The target was a DUF1836 domain-containing protein from an unclassified Lactobacillus. Its site lay mostly near the N-terminus, where loops and helices presented aromatic and aliphatic side chains bordered by charged ones.

Target sequence: MSLPTWDELPNFDLYMDQIVTVVNDSTNPWGGEITSSMVNNYVKHKLLDSPQKKKYNRVHVAQLIFINLMKEIFSLDEIISLKEQFLVDSKIEDRYNGFIKIFNEQLVNSSDDVNDNLSDIFGQLSSVLIAKRQIKNLLQEPDLDS

Starting minibinder, 70 residues: RKRREAEDEAERQFARFLRRIRRRAKRLDDDDDDDSDDDLDDDDREEILEQNLKLLAWALKRYRRRKKKQ

In silico complex, binder last:
Amino acid sequence: MSLPTWDELPNFDLYMDQIVTVVNDSTNPWGGEITSSMVNNYVKHKLLDSPQKKKYNRVHVAQLIFINLMKEIFSLDEIISLKEQFLVDSKIEDRYNGFIKIFNEQLVNSSDDVNDNLSDIFGQLSSVLIAKRQIKNLLQEPDLDS
Amino acid sequence: RKRREAEDEAERQFARFLRRIRRRAKRLDDDDDDDSDDDLDDDDREEILEQNLKLLAWALKRYRRRKKKQ
């Protein structure tokens, strides 16, 4: 159920079928299923870095995990924008781990629900809508004047 | 061959991963499937089988971490 941190990702190169298997396993149940065709499409649109000699490394795994999770919430154009702002080349390890650790901590702290099912569903829908707007605002945060 | 389903989510995820690796390795043994293209030569297929051993070790390590976090 928890997402793998950077150090928990495979530290060896993977072929297409292998990276698809790793990412689908790593993002279950949070992400949808990805296919080889989807991976090729992501490379074509420059959302995922191109493989080297048919092989994908740990950077590709982290990128594809991010894509698989975010596509449940955001459009393709929004994911491209998030990647460019969030997963800058030299910082991908730190940014990936920052997200994963927060996600895993919140997962542990999630509480059960014992109340009305319909009221709970509306609460969750509202929380998603509000959070999505807040994320967009944070990504557009202006420079602060002193 | 049924595993203890009500036991642990970590065990279910590990079993799913093993089934996926086994299924993909079986397709490499069938070696004659798609005429179209898939440009994997014999050297690529051999390397994939070697790397599947590394993936099994990775998956086992991942399973052990999840069991300990419970």

Structures and binding outcomes alike were computed predictions, not measurements. The binder had two helices joined by an acidic loop. Helix 1 lay against target D17, T21 and D25, the loop reached target Y15 and K54, and helix 2 ran past target Y15, Q18, F12 and E8. Each step made replacements in the reference, the best design up to that point, and only improvements were carried forward.

The modeled complex suggested that D34A/D39T, the first step, left binding about unchanged. Binder loop position 34 had no stable contact as either aspartate or alanine. Position 39 kept its backbone hydrogen bond to target K54, so neither carboxylate seemed necessary.

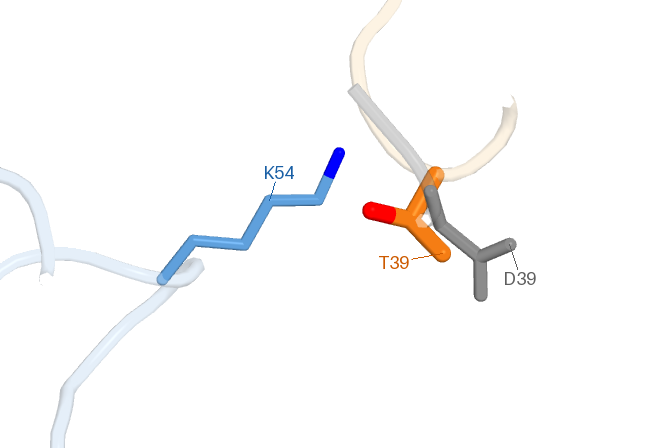
Binder D39T beside target K54, with the old side chain in gray, the new one in orange and the target residue in blue. Here and below, any dashes link polar atoms that lie close in one sampled model; some don't hold up in repeat predictions, and the text doesn't count them.

With D35E/I48V, the binder was predicted to grip the target worse. Loop residue D35 had made no lasting contact, whereas I48 in helix 2 had rested against target Y15 and formed a backbone hydrogen bond to target Q18. The variant could not be placed reliably, leaving its contacts unknown.

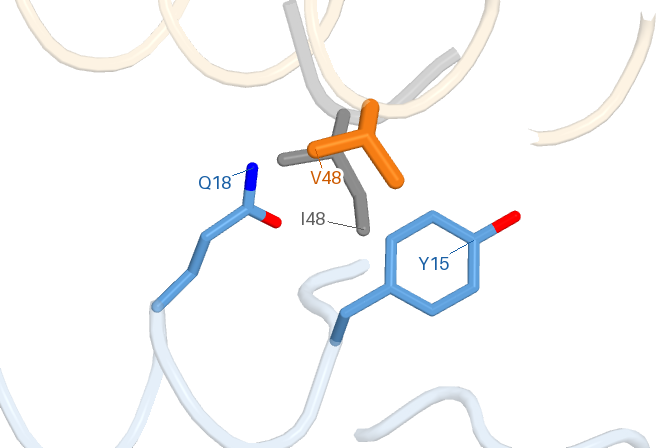
Binder I48V with target Y15 and Q18.

Against the reference, the K2R/I48V variant lost on predicted affinity. K2 in helix 1 had been outside the interface, and again no dependable complex emerged. The two losses shared I48V, which suggested that valine, one carbon smaller than isoleucine, covered target Y15 less well.

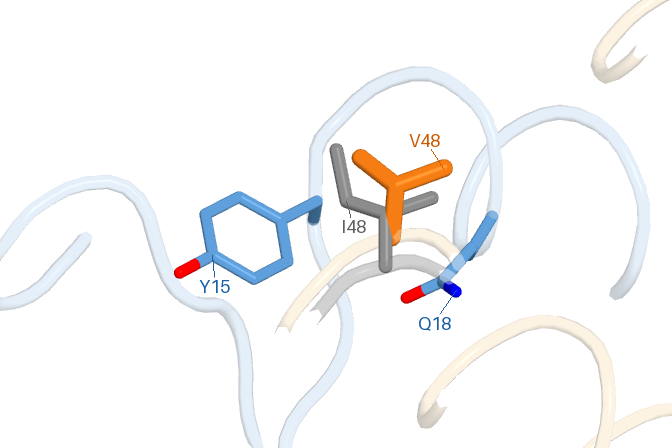
Binder I48V, laid onto the earlier design's pose, with target Y15 and Q18.

The next step tried I21T/R62E, and modeled binding dropped sharply. Binder I21 in helix 1 had only grazed target T21, while R62 in helix 2 had held target D25 by a salt bridge and a hydrogen bond to its backbone. The new pose was uncertain. Repulsion between glutamate and D25 was a plausible cause, though the polar threonine could also have disturbed the binder's own packing.

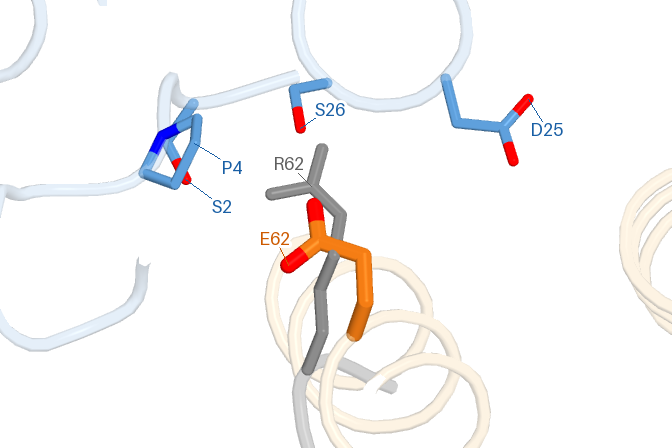
Binder R62E with target S2, P4, D25 and S26.

F17R/E47D was a large loss for predicted binding. F17 in helix 1 had lain across target T21 and D25. E47 in helix 2 had packed against and hydrogen-bonded to target Y15, and formed a salt bridge with target K55. The variant gave up an aromatic ring and shortened an acid at once, and without a trustworthy structure their effects could not be separated.

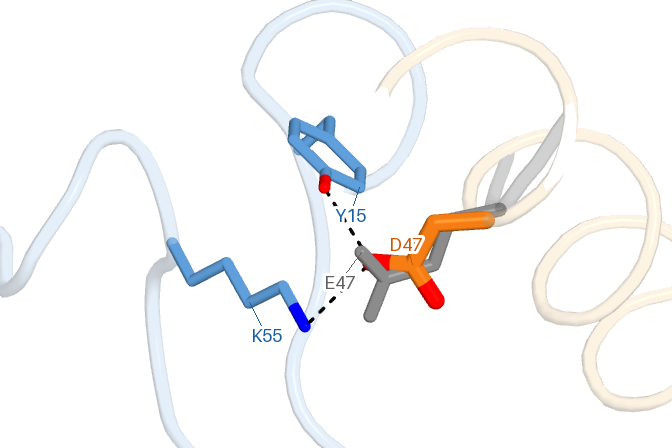
Binder E47D with target Y15 and K55.

With N52G/R66Q in place, the target was predicted to be engaged worse than by the reference. In helix 2, N52 had hydrogen-bonded to target Q18, and R66 had touched target M1 and bonded to the backbone of target S2. No clear binding mode remained. Glycine lacks the amide side chain and tends to destabilize helices, but either replacement could have been responsible.

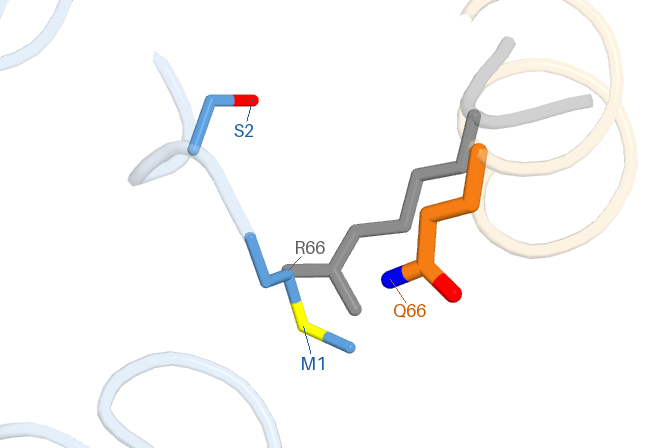
Binder R66Q with target M1 and S2.

Modeling suggested that L40E/E47Y loosened binding relative to the reference. Binder loop residue L40 and helix residue E47 had both leaned on target Y15. The variant's placement was unresolved, but it put a charge where a hydrophobic contact had been and removed the acid paired with target K55, either of which might have hurt.

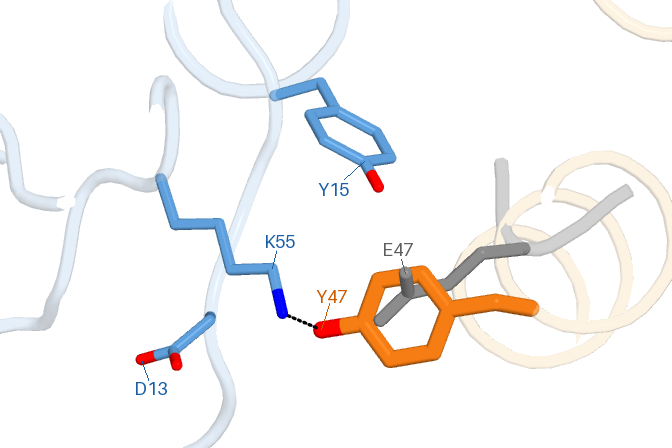
Binder E47Y with target D13, Y15 and K55.

With R20N/R24Q, the binder was expected to grip the target better, and it became the reference. In helix 1, R20 had contacted target T21 and formed a salt bridge with target E33, whereas N20 only brushed T21. Q24 exchanged the arginine's salt bridge with target D17 for a hydrogen bond to that residue's backbone, keeping the packing on D17 and the hydrogen bond to T21. These salt bridges were evidently dispensable, although the contacts did not fully explain the gain or assign it to one replacement.

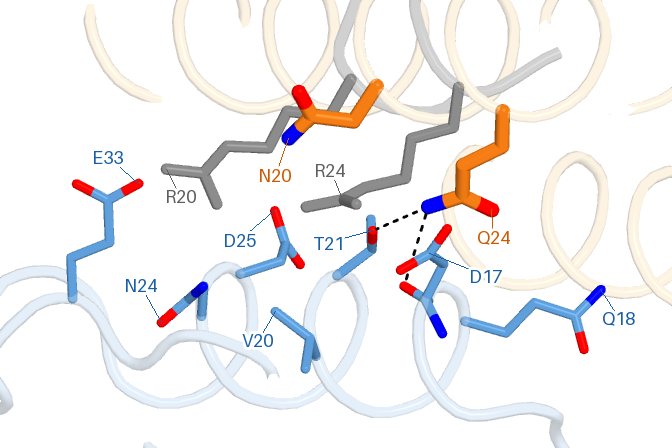
Binder R20N and R24Q with target residues including D17, T21 and E33.

The E9M/L55M variant lost to the new reference on computed affinity. In helix 1, E9 had rested on target M1, while M9 merely skimmed target N28. In helix 2, M55 kept the leucine's contacts with target F12, L14 and Q18 and added V22. Binder F17 and W58 gained packing too, but binder Q24 lost its hydrogen bonds to target D17 and T21, and binder D44 lost its bond to target Y15. The extra packing may have come at the expense of polar fit.

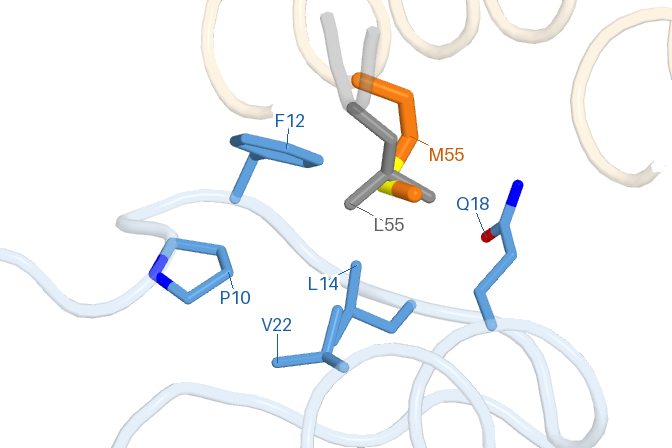
Binder L55M with target P10, F12, L14, Q18 and V22.

When I48V/L55H was tried, modeled binding fell steeply. The two helix 2 residues had together covered target Y15, F12, L14 and Q18, and the variant found no convincing pose. The loss was larger than with earlier I48V pairs, hinting that polar histidine suited this largely hydrophobic patch poorly.

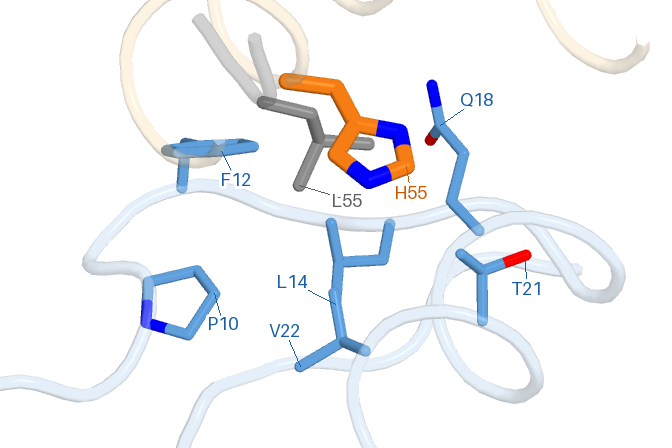
Binder L55H amid target residues including F12, L14 and Q18.

E9A was predicted to be binding-neutral. The alanine gave up helix 1's contact with target M1, while binder Q13, a turn away, gained packing and hydrogen bonds with target D25. The changes may have offset each other, and the reference kept E9.

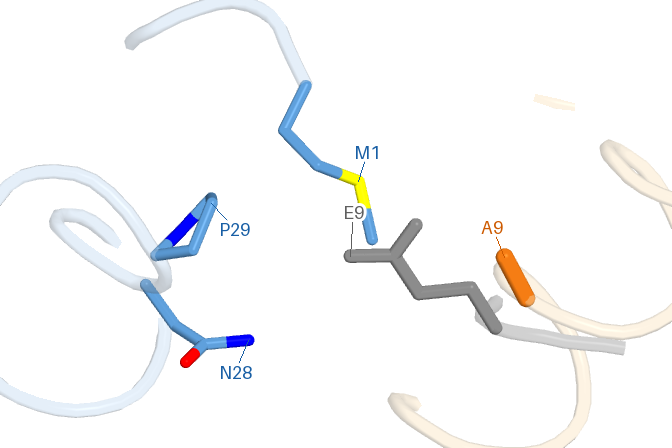
Binder E9A with target M1, N28 and P29.

With I48T in place, the modeled target was engaged far worse than by the reference. Threonine preserved the backbone hydrogen bond to target Q18 but no longer packed against target Y15, and binder Q51 lost its packing on that ring as well. This single replacement, in line with the valine variants, suggested that position 48 needed isoleucine's hydrophobic bulk.

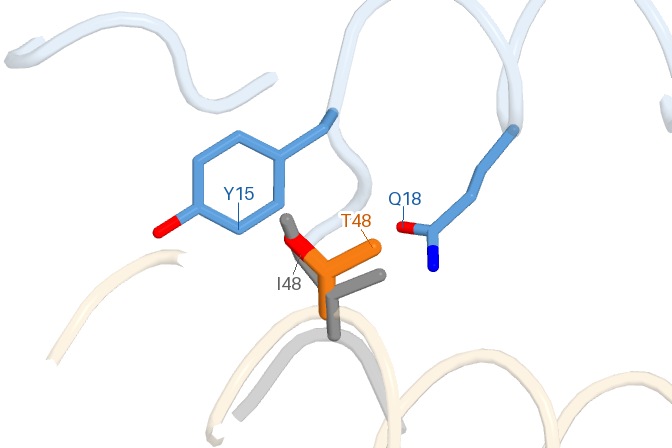
Binder I48T with target Y15 and Q18.

The modeled complex suggested that Q51L tightened binding, and it joined R20N/R24Q in the reference. The helix 2 glutamine had lain against target F12 and Y15 and hydrogen-bonded to the backbone of target D13. Leucine lost that bond, kept both aromatic contacts and also reached target Q18. A hydrogen bond from binder K69 to target S2 disappeared too. A nonpolar side chain beside the two rings was apparently worth more than the lost bonds.

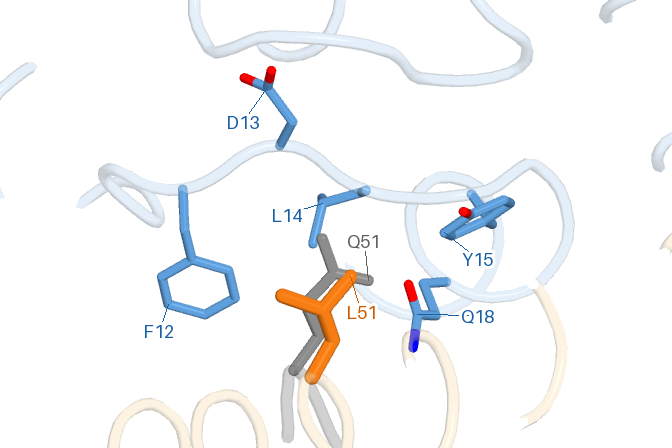
Binder Q51L with target F12, D13, L14, Y15 and Q18.

The following step tried D35E/E47D, and computed binding held steady. Binder position 35 stayed out of the interface, while D47 reproduced the glutamate's contacts with target Y15 and K55. The shorter acid therefore seemed adequate, pointing to F17R as the likelier cause of the earlier F17R/E47D loss.

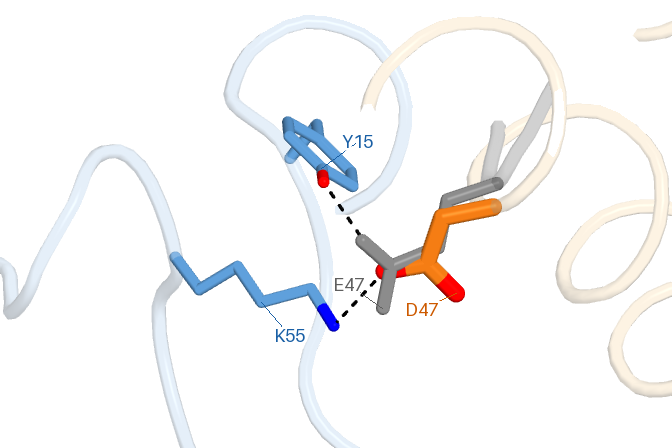
Binder E47D beside target Y15 and K55.

D39F/L55V was a loss for predicted binding. In the binder loop, F39 retained the backbone hydrogen bond to target K54. In helix 2, V55 still met target F12 and Q18 but fell short of L14. That missing contact offered the more direct explanation, though a cost from the phenylalanine could not be excluded.

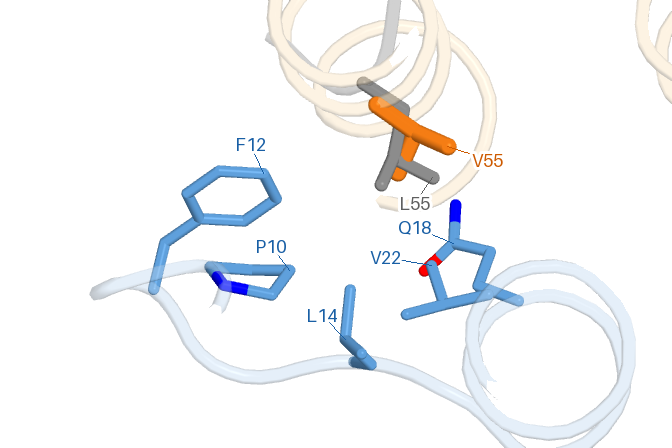
Binder L55V with target P10, F12, L14, Q18 and V22.

With E9A/E47D in place, the target was predicted to be engaged about as well as by the reference. Binder E9 had packed against target M1 and hydrogen-bonded to target N28, whereas alanine scarcely reached M1. Binder Q13 again picked up target D25, and D47 maintained the contacts with target Y15 and K55.

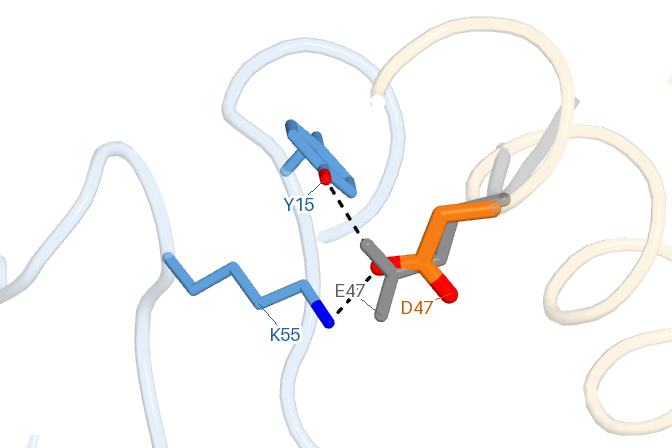
Binder E47D shown with target Y15 and K55.

Modeling suggested that E9A/L40F made no appreciable difference to binding. Binder A9 let go of target M1 and N28 as binder Q13 once more engaged target D25. In the loop, F40 stayed on target Y15 and also met target K54, so a larger hydrophobic side chain appeared to fit without clear benefit.

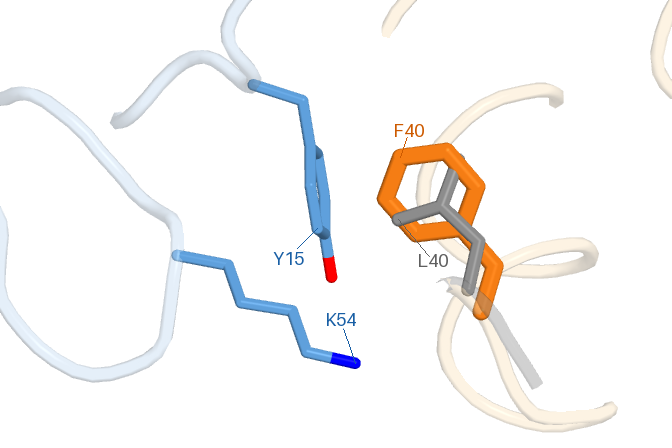
Binder L40F with target Y15 and K54.

With A10L/K54M, the binder was predicted to grip the target better, and both replacements were kept. In helix 1, A10 had made no stable contact, while leucine reached target M1. In helix 2, binder M54 lay against target F12 as the lysine had, but without its charge. Either added hydrophobic surface could have helped, and neither was tested alone.

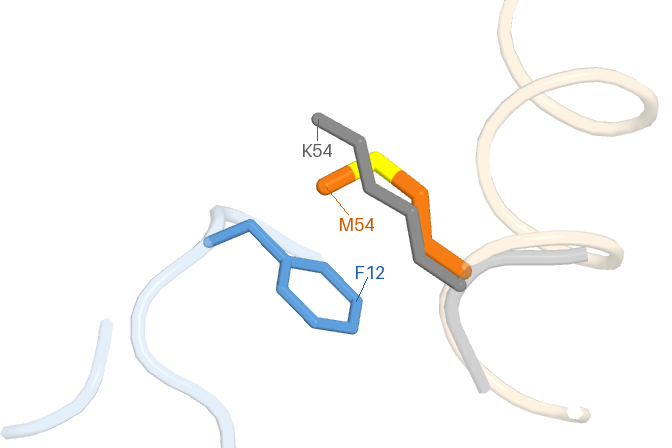
Binder K54M with target F12.

The best design overall carried A10L/R20N/R24Q/Q51L/K54M. It was predicted to bind far better than the starting design, and its interface was modeled with confidence.

Final sequence: RKRREAEDELERQFARFLRNIRRQAKRLDDDDDDDSDDDLDDDDREEILELNLMLLAWALKRYRRRKKKQ

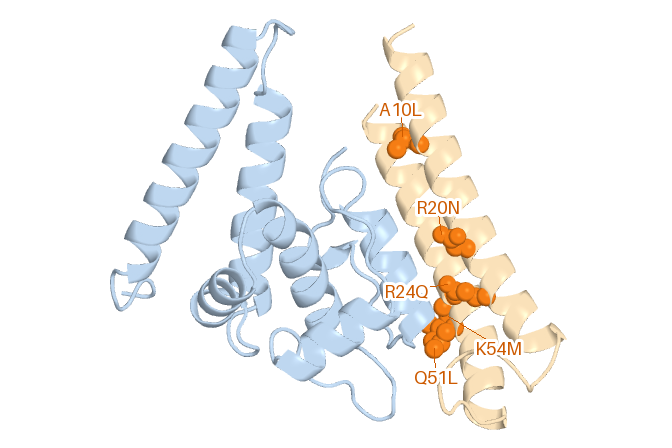
The whole final complex, with the target in pale blue, the binder in pale orange and side chains that differ from the start as orange spheres.

For this target, the predictions favored a hydrophobic face on binder helix 2 covering target F12, L14 and Y15. The clearest evidence was for isoleucine at binder position 48 and leucine at 51. Leucine also appeared best at 55, although its alternatives were only tried in pairs. Methionine at 54 was favored together with leucine at 10, as were neutral amides in place of the arginines at 20 and 24.

Around that core, the favored designs kept binder F17 over target T21 and D25, binder W58 on target P10 and V22, and binder N52 bonded to target Q18. Binder D44 and E47 paired with target K54 and K55, and binder R62 and R65 with target D25 and E8, though none of these was tested alone. Binder position 47 accepted either acid, 40 accepted leucine or phenylalanine, and 9 tolerated alanine. The predictions argued against smaller or polar residues at 48 and, less directly, against methionine, valine or histidine at 55, arginine at 17 and an acid at 62.